# A nanobody against 7,8-dihydroneopterin aldolase

The target is 7,8-dihydroneopterin aldolase, a folate pathway enzyme, from the Bacteroidota/Chlorobiota group. The binder is a 125-residue nanobody. All the structures and effects described here are computed, not measured.

Target sequence: MKKSLTKLTIKNLEFYAFHGVKDEEKKLGGRYQMDLELYYDSTNAIANDKLSSALNFEDILYTIAGELSQKNFNLIETLAHQILSVVADNYPILSKAIVRIRKFNIPFKGILDYIETEQYFERD

Starting nanobody: QVQLVETGGGLVQAGGSLRLSCAASGRLFGILDVAWFRQAPGTEREFVALINLNGKTNYADSVKGRFVISRDNDKNMAYLQMNSLKSEDTAIYYCGAVLHLGSRPLYRPEQYRYWGQGTQVTVSS

Modelled complex:
Amino acid sequence: MKKSLTKLTIKNLEFYAFHGVKDEEKKLGGRYQMDLELYYDSTNAIANDKLSSALNFEDILYTIAGELSQKNFNLIETLAHQILSVVADNYPILSKAIVRIRKFNIPFKGILDYIETEQYFERD
Amino acid sequence: QVQLVETGGGLVQAGGSLRLSCAASGRLFGILDVAWFRQAPGTEREFVALINLNGKTNYADSVKGRFVISRDNDKNMAYLQMNSLKSEDTAIYYCGAVLHLGSRPLYRPEQYRYWGQGTQVTVSS
Repeated sequence: MKKSLTKLTIKNLEFYAFHGVKDEEKKLGGRYQMDLELYYDSTNAIANDKLSSALNFEDILYTIAGELSQKNFNLIETLAHQILSVVADNYPILSKAIVRIRKFNIPFKGILDYIETEQYFERD
Repeated sequence: QVQLVETGGGLVQAGGSLRLSCAASGRLFGILDVAWFRQAPGTEREFVALINLNGKTNYADSVKGRFVISRDNDKNMAYLQMNSLKSEDTAIYYCGAVLHLGSRPLYRPEQYRYWGQGTQVTVSS
């Protein structure tokens, strides 16, 4: 029988960083937002009403922040991939995760609010 | 949803010491970079000190060797120990915080997302 998966969403997490290829991006940095969608089997957590059997989003954010605190990337696609790798490696309970990264300080001549990349993983 | 409150300001004579505290509400304090800025009348906010989530610190040249920033994540607190105070240290001191996913220190006030309302430090004579 196929089990129901629980989705935990962290939405519009704002952060500051220095990712990008242009010198201005590397020197000045910019504003970013992240969405993170996490899928797991919550059967045990619900049955026991215990956080120790559930996905702790604060611990996840701490793990992501700690692993990325000394890194800068050229591409937001690389940042998204690294966030997924950190989450996949540290939280084996996850069946699937989706990350979206929005970058706001874009040096385009057109009128543009942000660029967004979306990546996901799914376990076999 | 992070709220910051500074305490510990006051009047002190030159050469004296004060310890400022920044109390945070909310559950994510431990992942934020935290900084102190100060503002004297007629000036812009000036960087004083910062501490990242890993405890790495940076100081403005004007306070190096006299001020010490620290944090206690279990209590959701950051501190600024100010020693050998001078009249030019007189200012409103602000605690700022931001989620920073990168390596470079954040020295500019516009890089900080959350702010306290400030505490006055006055150094006499």

Numbering runs sequentially along each chain, not by an antibody scheme. The nanobody's CDR1 and CDR2 loops lie against a target helix, with Arg27 forming a salt bridge to Glu58 and with Leu28, Ile31 and Leu53 covering the patch made by Leu61, Tyr62 and Ala65. CDR3 follows a target strand, where its Leu99 and Leu101 make backbone hydrogen bonds with Tyr16, and reaches the target's loops at Phe18 and Asn72.

Each mutant is built on the running best, initially this design.

## The helix face and the base of CDR3

Following L28R, predicted binding to the target is reduced. The nanobody's Leu28 rests against the target's Glu58 and Leu61. Arginine forms a salt bridge with Glu58 but gives up Leu61, and the binder's Ile31 loses Ala65. The new charge pair apparently cannot repay the lost hydrophobic contact.

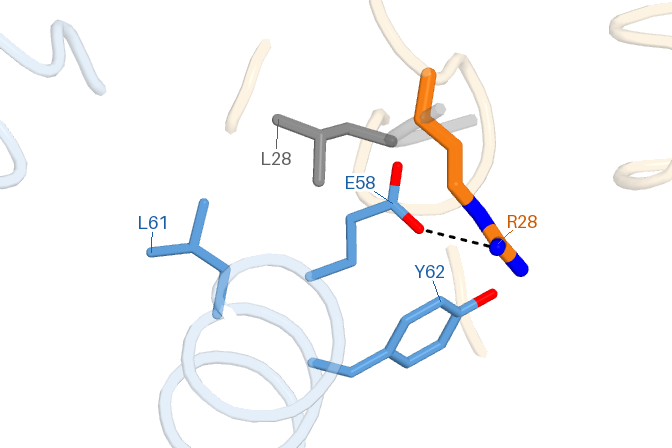
L28R beside the target's Glu58, Leu61 and Tyr62, with the old side chain in gray, the new one in orange and target residues in blue. Here and below, any dashes link polar atoms that lie close in one sampled model; a bond that most other predictions lack is treated as absent in the text.

With V98L, predicted affinity decreases relative to the running best. Val98 only grazes the target's Tyr16. Leucine makes fuller contact, but the backbone of the binder's Leu101 loses its hydrogen bond to the target's His19, suggesting that the extra bulk nudges CDR3 aside.

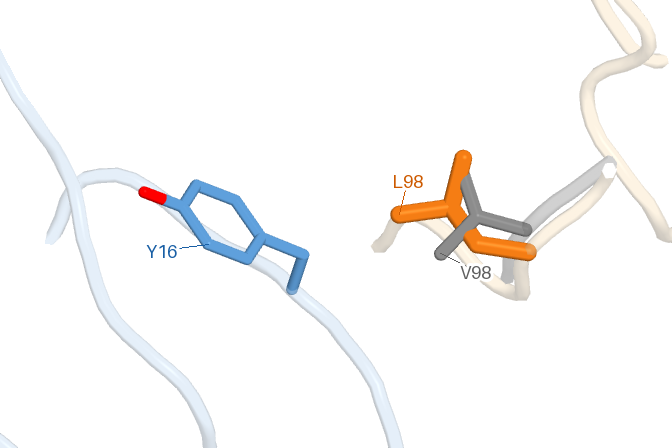
V98L next to the target's Tyr16.

The N54G/V98L pair is predicted to be unfavorable. Leu98 repeats the same trade, and glycine removes Asn54's hydrogen bond to the target's Ser69. Since V98L already hurts alone, glycine's share is unclear.

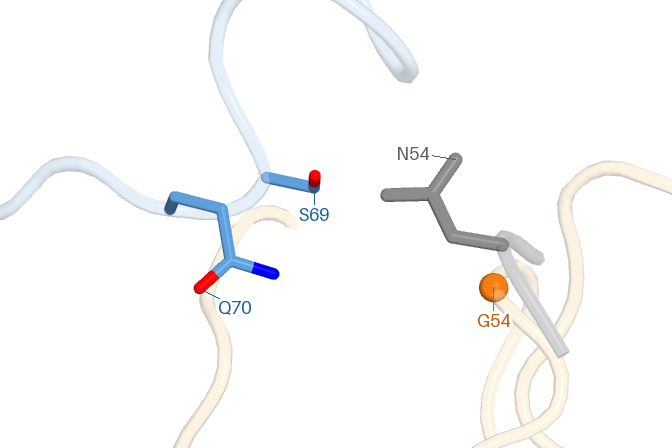
N54G near the target's Ser69 and Gln70.

## CDR3 along the strand and loops

The L101T mutant is predicted to engage the target about as strongly as the running best, which stays in place. Threonine keeps the backbone bond with the target's Tyr16 but loses leucine's contacts with Phe15, Ala65 and His19. The contacts do not explain why this costs so little.

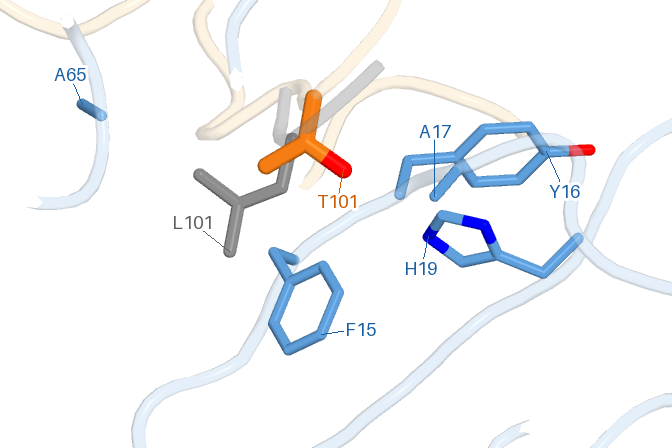
L101T among the target's Phe15, Tyr16, His19 and Ala65.

Following L106I, modelled binding is enhanced, and this mutant becomes the running best. Both isomers lie against the target's Tyr16 and Phe18, so the differences are nearby. The binder's His100 now touches Ala17, Ser103 gains a backbone bond with Lys71, and Gln111 hydrogen-bonds to Tyr16, while Arg108 loses its hydrogen bonds. Isoleucine branches closer to the backbone, which may seat the loop better.

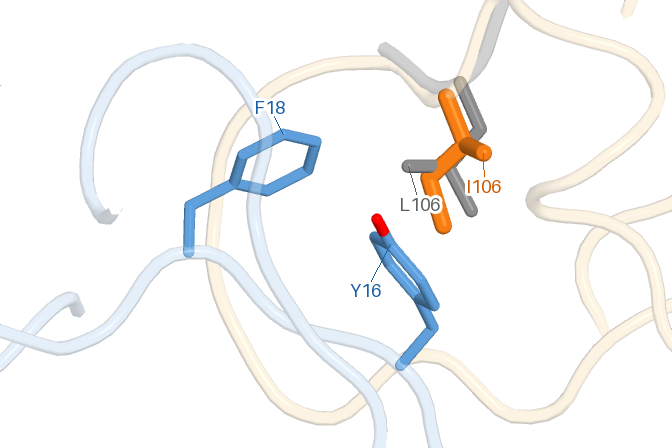
L106I against the target's Tyr16 and Phe18.

Expected affinity falls below the running best with N54R/S103P. Arg54 keeps the bond to the target's Ser69 and adds contacts with Gly66 and Gln70. Proline, lacking both a hydroxyl and a backbone NH, loses Ser103's hydrogen bonds to the target's Lys71 and Asn72. That is a plausible cause, though neither mutation is tested alone.

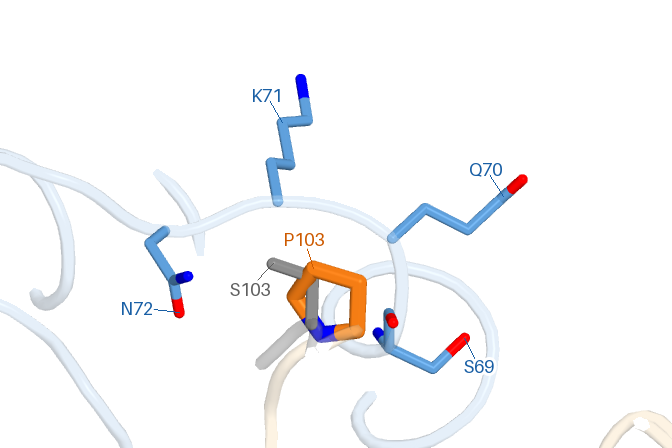
S103P beside the target's Gln70, Lys71 and Asn72.

H100L is unfavorable in the prediction. Histidine touches the target's Ala17, whereas leucine settles against Tyr16 and Phe18. The binder's hydrogen bonds to His19, Ser69 and Lys71 disappear, so the greasier contact may pull the loops out of position.

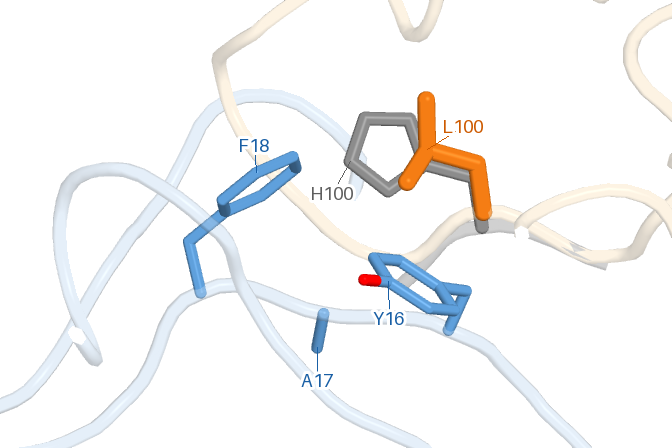
H100L near the target's Tyr16, Ala17 and Phe18.

The G102E mutant is expected to hold the target less strongly than the running best. Gly102 makes a backbone bond with the target's Leu68. Glutamate trades it for contacts with Ala17, Phe18 and Asn72, and the neighboring Leu101 loses its bonds to Tyr16 and His19. Making room for a side chain seems to distort the loop.

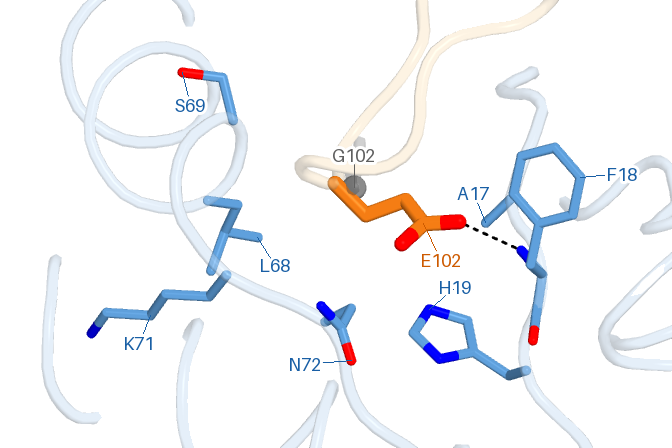
G102E among the target's Ala17, Phe18, Leu68 and Asn72.

After Q111K, computed binding is reduced. Gln111 hydrogen-bonds to the target's Tyr16 and to the backbone of the target's Leu28. Lysine still touches Tyr16 but makes neither bond, probably because it cannot mimic an amide that both donates and accepts.

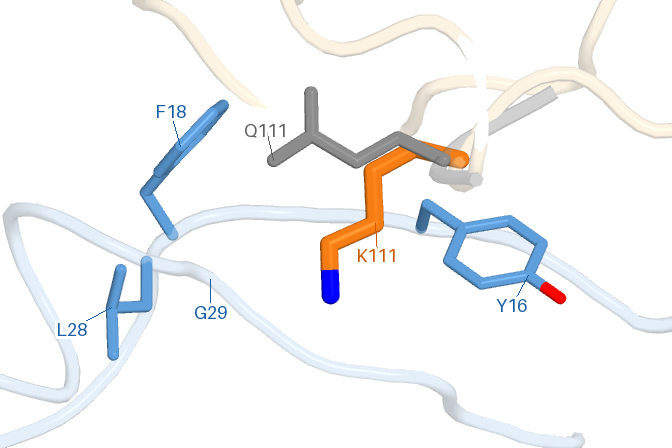
Q111K near the target's Tyr16 and Leu28.

With L101H, predicted affinity drops far below the running best. Histidine keeps the target's Phe15 and Tyr16, leaves Ala65, reaches Ala17, and hydrogen-bonds to the backbone of Leu68 and Lys71. Meanwhile CDR2 loses its hold on Ala65 and Ser69. Since the smaller threonine is tolerated, the trouble may be fitting a rigid polar ring here, rather than polarity alone.

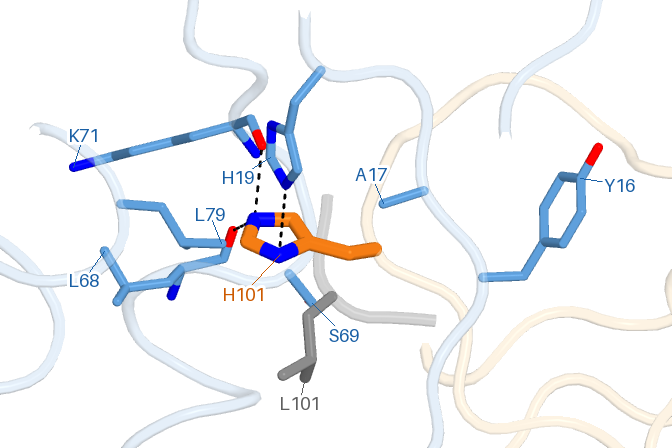
L101H among the target's Tyr16, Ala17, His19, Leu68 and Lys71.

## Across the three CDRs

R27L has essentially no predicted effect and is not carried forward. Leucine still leans on the target's Glu58 but cannot form arginine's salt bridge. Either that bridge is worth little, or new contacts from the binder's Leu53 to Tyr62 and Leu101 to Ile64 offset it.

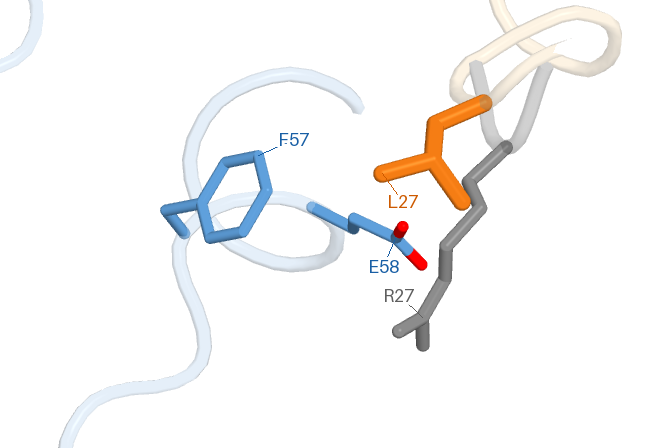
R27L beside the target's Phe57 and Glu58.

The R104G mutant is predicted to bind more strongly than the running best, and replaces it. Arg104 lies against the target's Phe18 and hydrogen-bonds to the backbone of Lys26, while glycine hardly reaches Phe18. The binder's Ser103 also loses hydrogen bonds, although Arg108 gains a hold on the target's Leu28. The contacts explain this poorly, but glycine may let the loop turn with less strain.

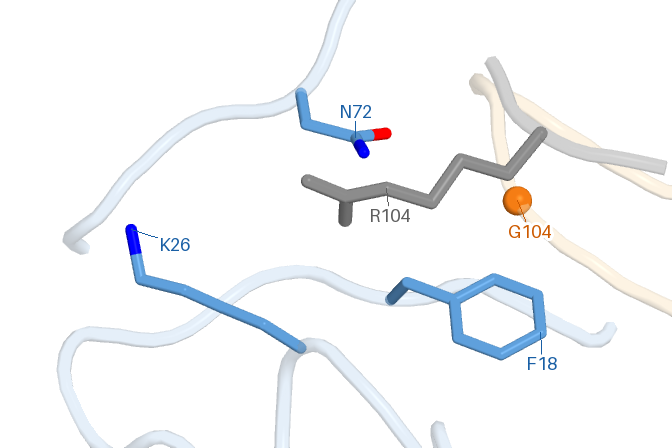
R104G near the target's Phe18, Lys26 and Asn72.

Following N54Y/G104I, modelled binding is weaker. Tyr54 exchanges the hydrogen bond to the target's Ser69 for contact with Tyr62 and Gly66. Ile104 reaches Phe18 and Asn72, while the binder's Arg108 lets go of the target's Leu28. Either mutation could be responsible.

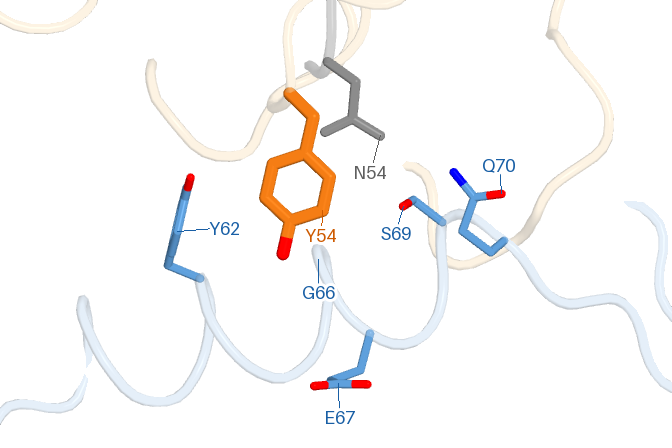
N54Y beside the target's Tyr62, Gly66 and Ser69.

Against the running best, expected affinity decreases with I31F. In that design Ile31 touches the target's Tyr62 and Ala65. Phenylalanine keeps Tyr62 but swaps Ala65 for Leu61, and CDR3 loses contacts with the target's Leu28. The flat ring may fit this helix less well than a compact, branched side chain.

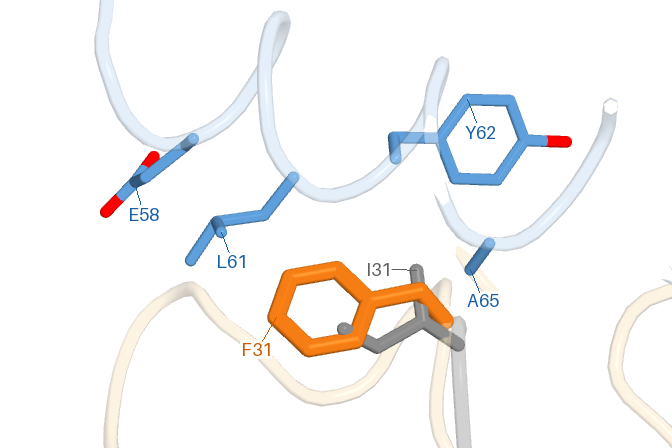
I31F against the target's Leu61, Tyr62 and Ala65.

## The middle of CDR3

H100Q/S103T is predicted to be favorable and becomes the running best. Gln100 keeps histidine's contact with the target's Phe18 and releases Ala17. Thr103 preserves serine's contact with Gln70 and backbone bond to Asn72, and also touches Lys71. Between them, the binder's Leu101 reaches Ile64, and Gly102 switches its backbone bond from Gln70 to Leu68. The loop may sit more snugly, but the credit cannot be divided between the mutations.

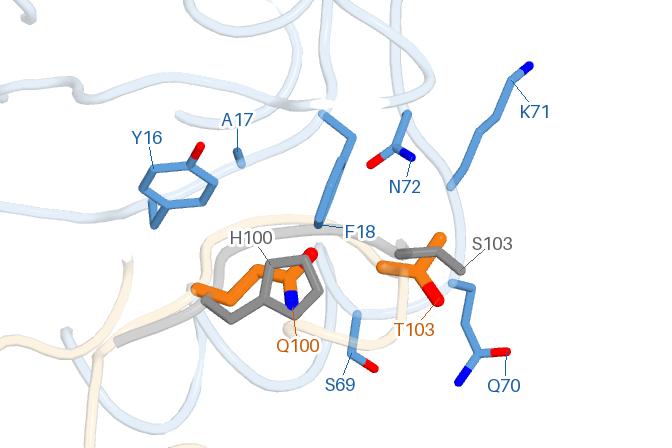
H100Q and S103T near the target's Ala17, Phe18, Gln70, Lys71 and Asn72.

The G102M mutant is predicted to engage the target far less strongly than the running best. Methionine reaches the target's His19, Phe73 and Leu79, but glycine's backbone bond with Leu68 is lost, as is the binder's Leu101 bond to His19. With glutamate also unfavorable, this position seems to need glycine's small size or flexibility.

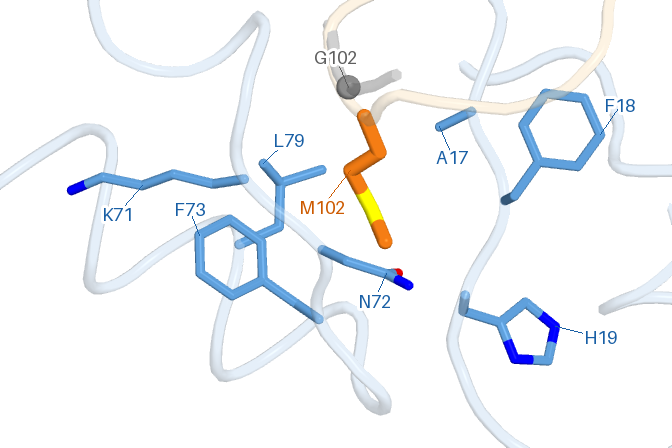
G102M among the target's His19, Phe73 and Leu79.

Following T103S/G104R, which restores both starting residues, predicted binding is reduced. Ser103 hydrogen-bonds to the target's Lys71 and Asn72, and Arg104 regains Phe18 and the Lys26 backbone. These contacts do not account for the decline, but it agrees with the earlier preference for glycine over arginine at 104.

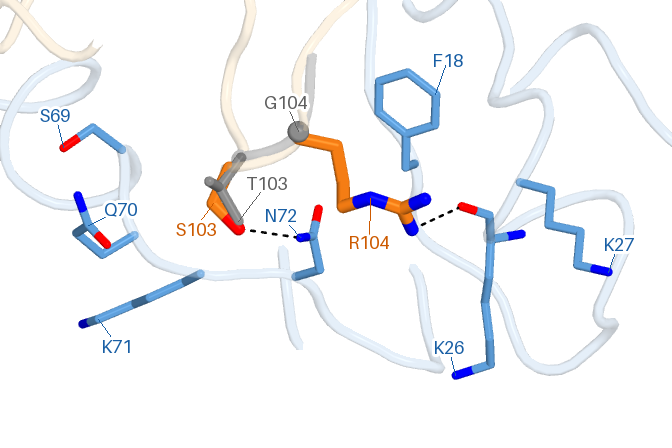
T103S and G104R near the target's Phe18, Lys26, Lys71 and Asn72.

## What the target wants

The best design overall carries H100Q/S103T/R104G/L106I, all in CDR3. It is predicted to bind far better than the start, with a confidently modelled interface.

Final nanobody: QVQLVETGGGLVQAGGSLRLSCAASGRLFGILDVAWFRQAPGTEREFVALINLNGKTNYADSVKGRFVISRDNDKNMAYLQMNSLKSEDTAIYYCGAVLQLGTGPIYRPEQYRYWGQGTQVTVSS

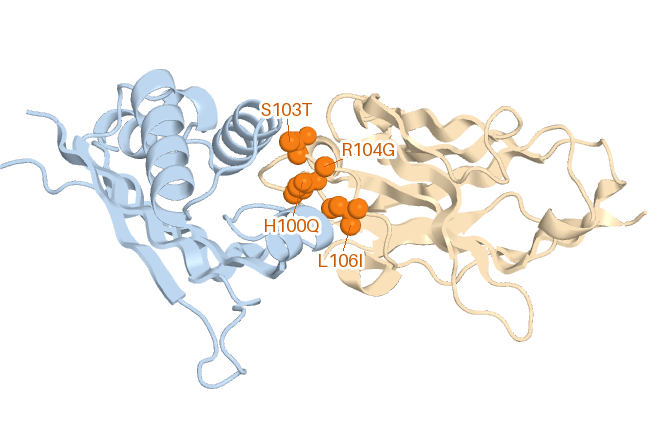
The final complex, with the target in pale blue, the binder in pale orange and side chains that differ from the start as orange spheres.

On the target's helix, the predictions favor aliphatic side chains at binder positions 28 and 31, covering Leu61, Tyr62 and Ala65. Arg27's salt bridge looks optional. Asn54 keeps its bond to the target's Ser69, though it is never varied alone.

Along the strand, the binder's Leu99 holds the target's Leu13, Phe15 and Tyr16, and Arg113 pairs with Glu14. The predictions favor isoleucine at 106 against Tyr16 and Phe18, a hydrogen-bonding amide at 111, and leucine or threonine at 101. In the middle of CDR3 they favor glycine at 102 and 104, with Gln100 and Thr103 as a pair.

They disfavor arginine at 28, phenylalanine at 31, leucine at 98 or 100, lysine at 111, and especially histidine at 101 or a long side chain at 102. Against this target, added contacts tend not to improve predicted binding when they displace CDR3's backbone hydrogen bonds.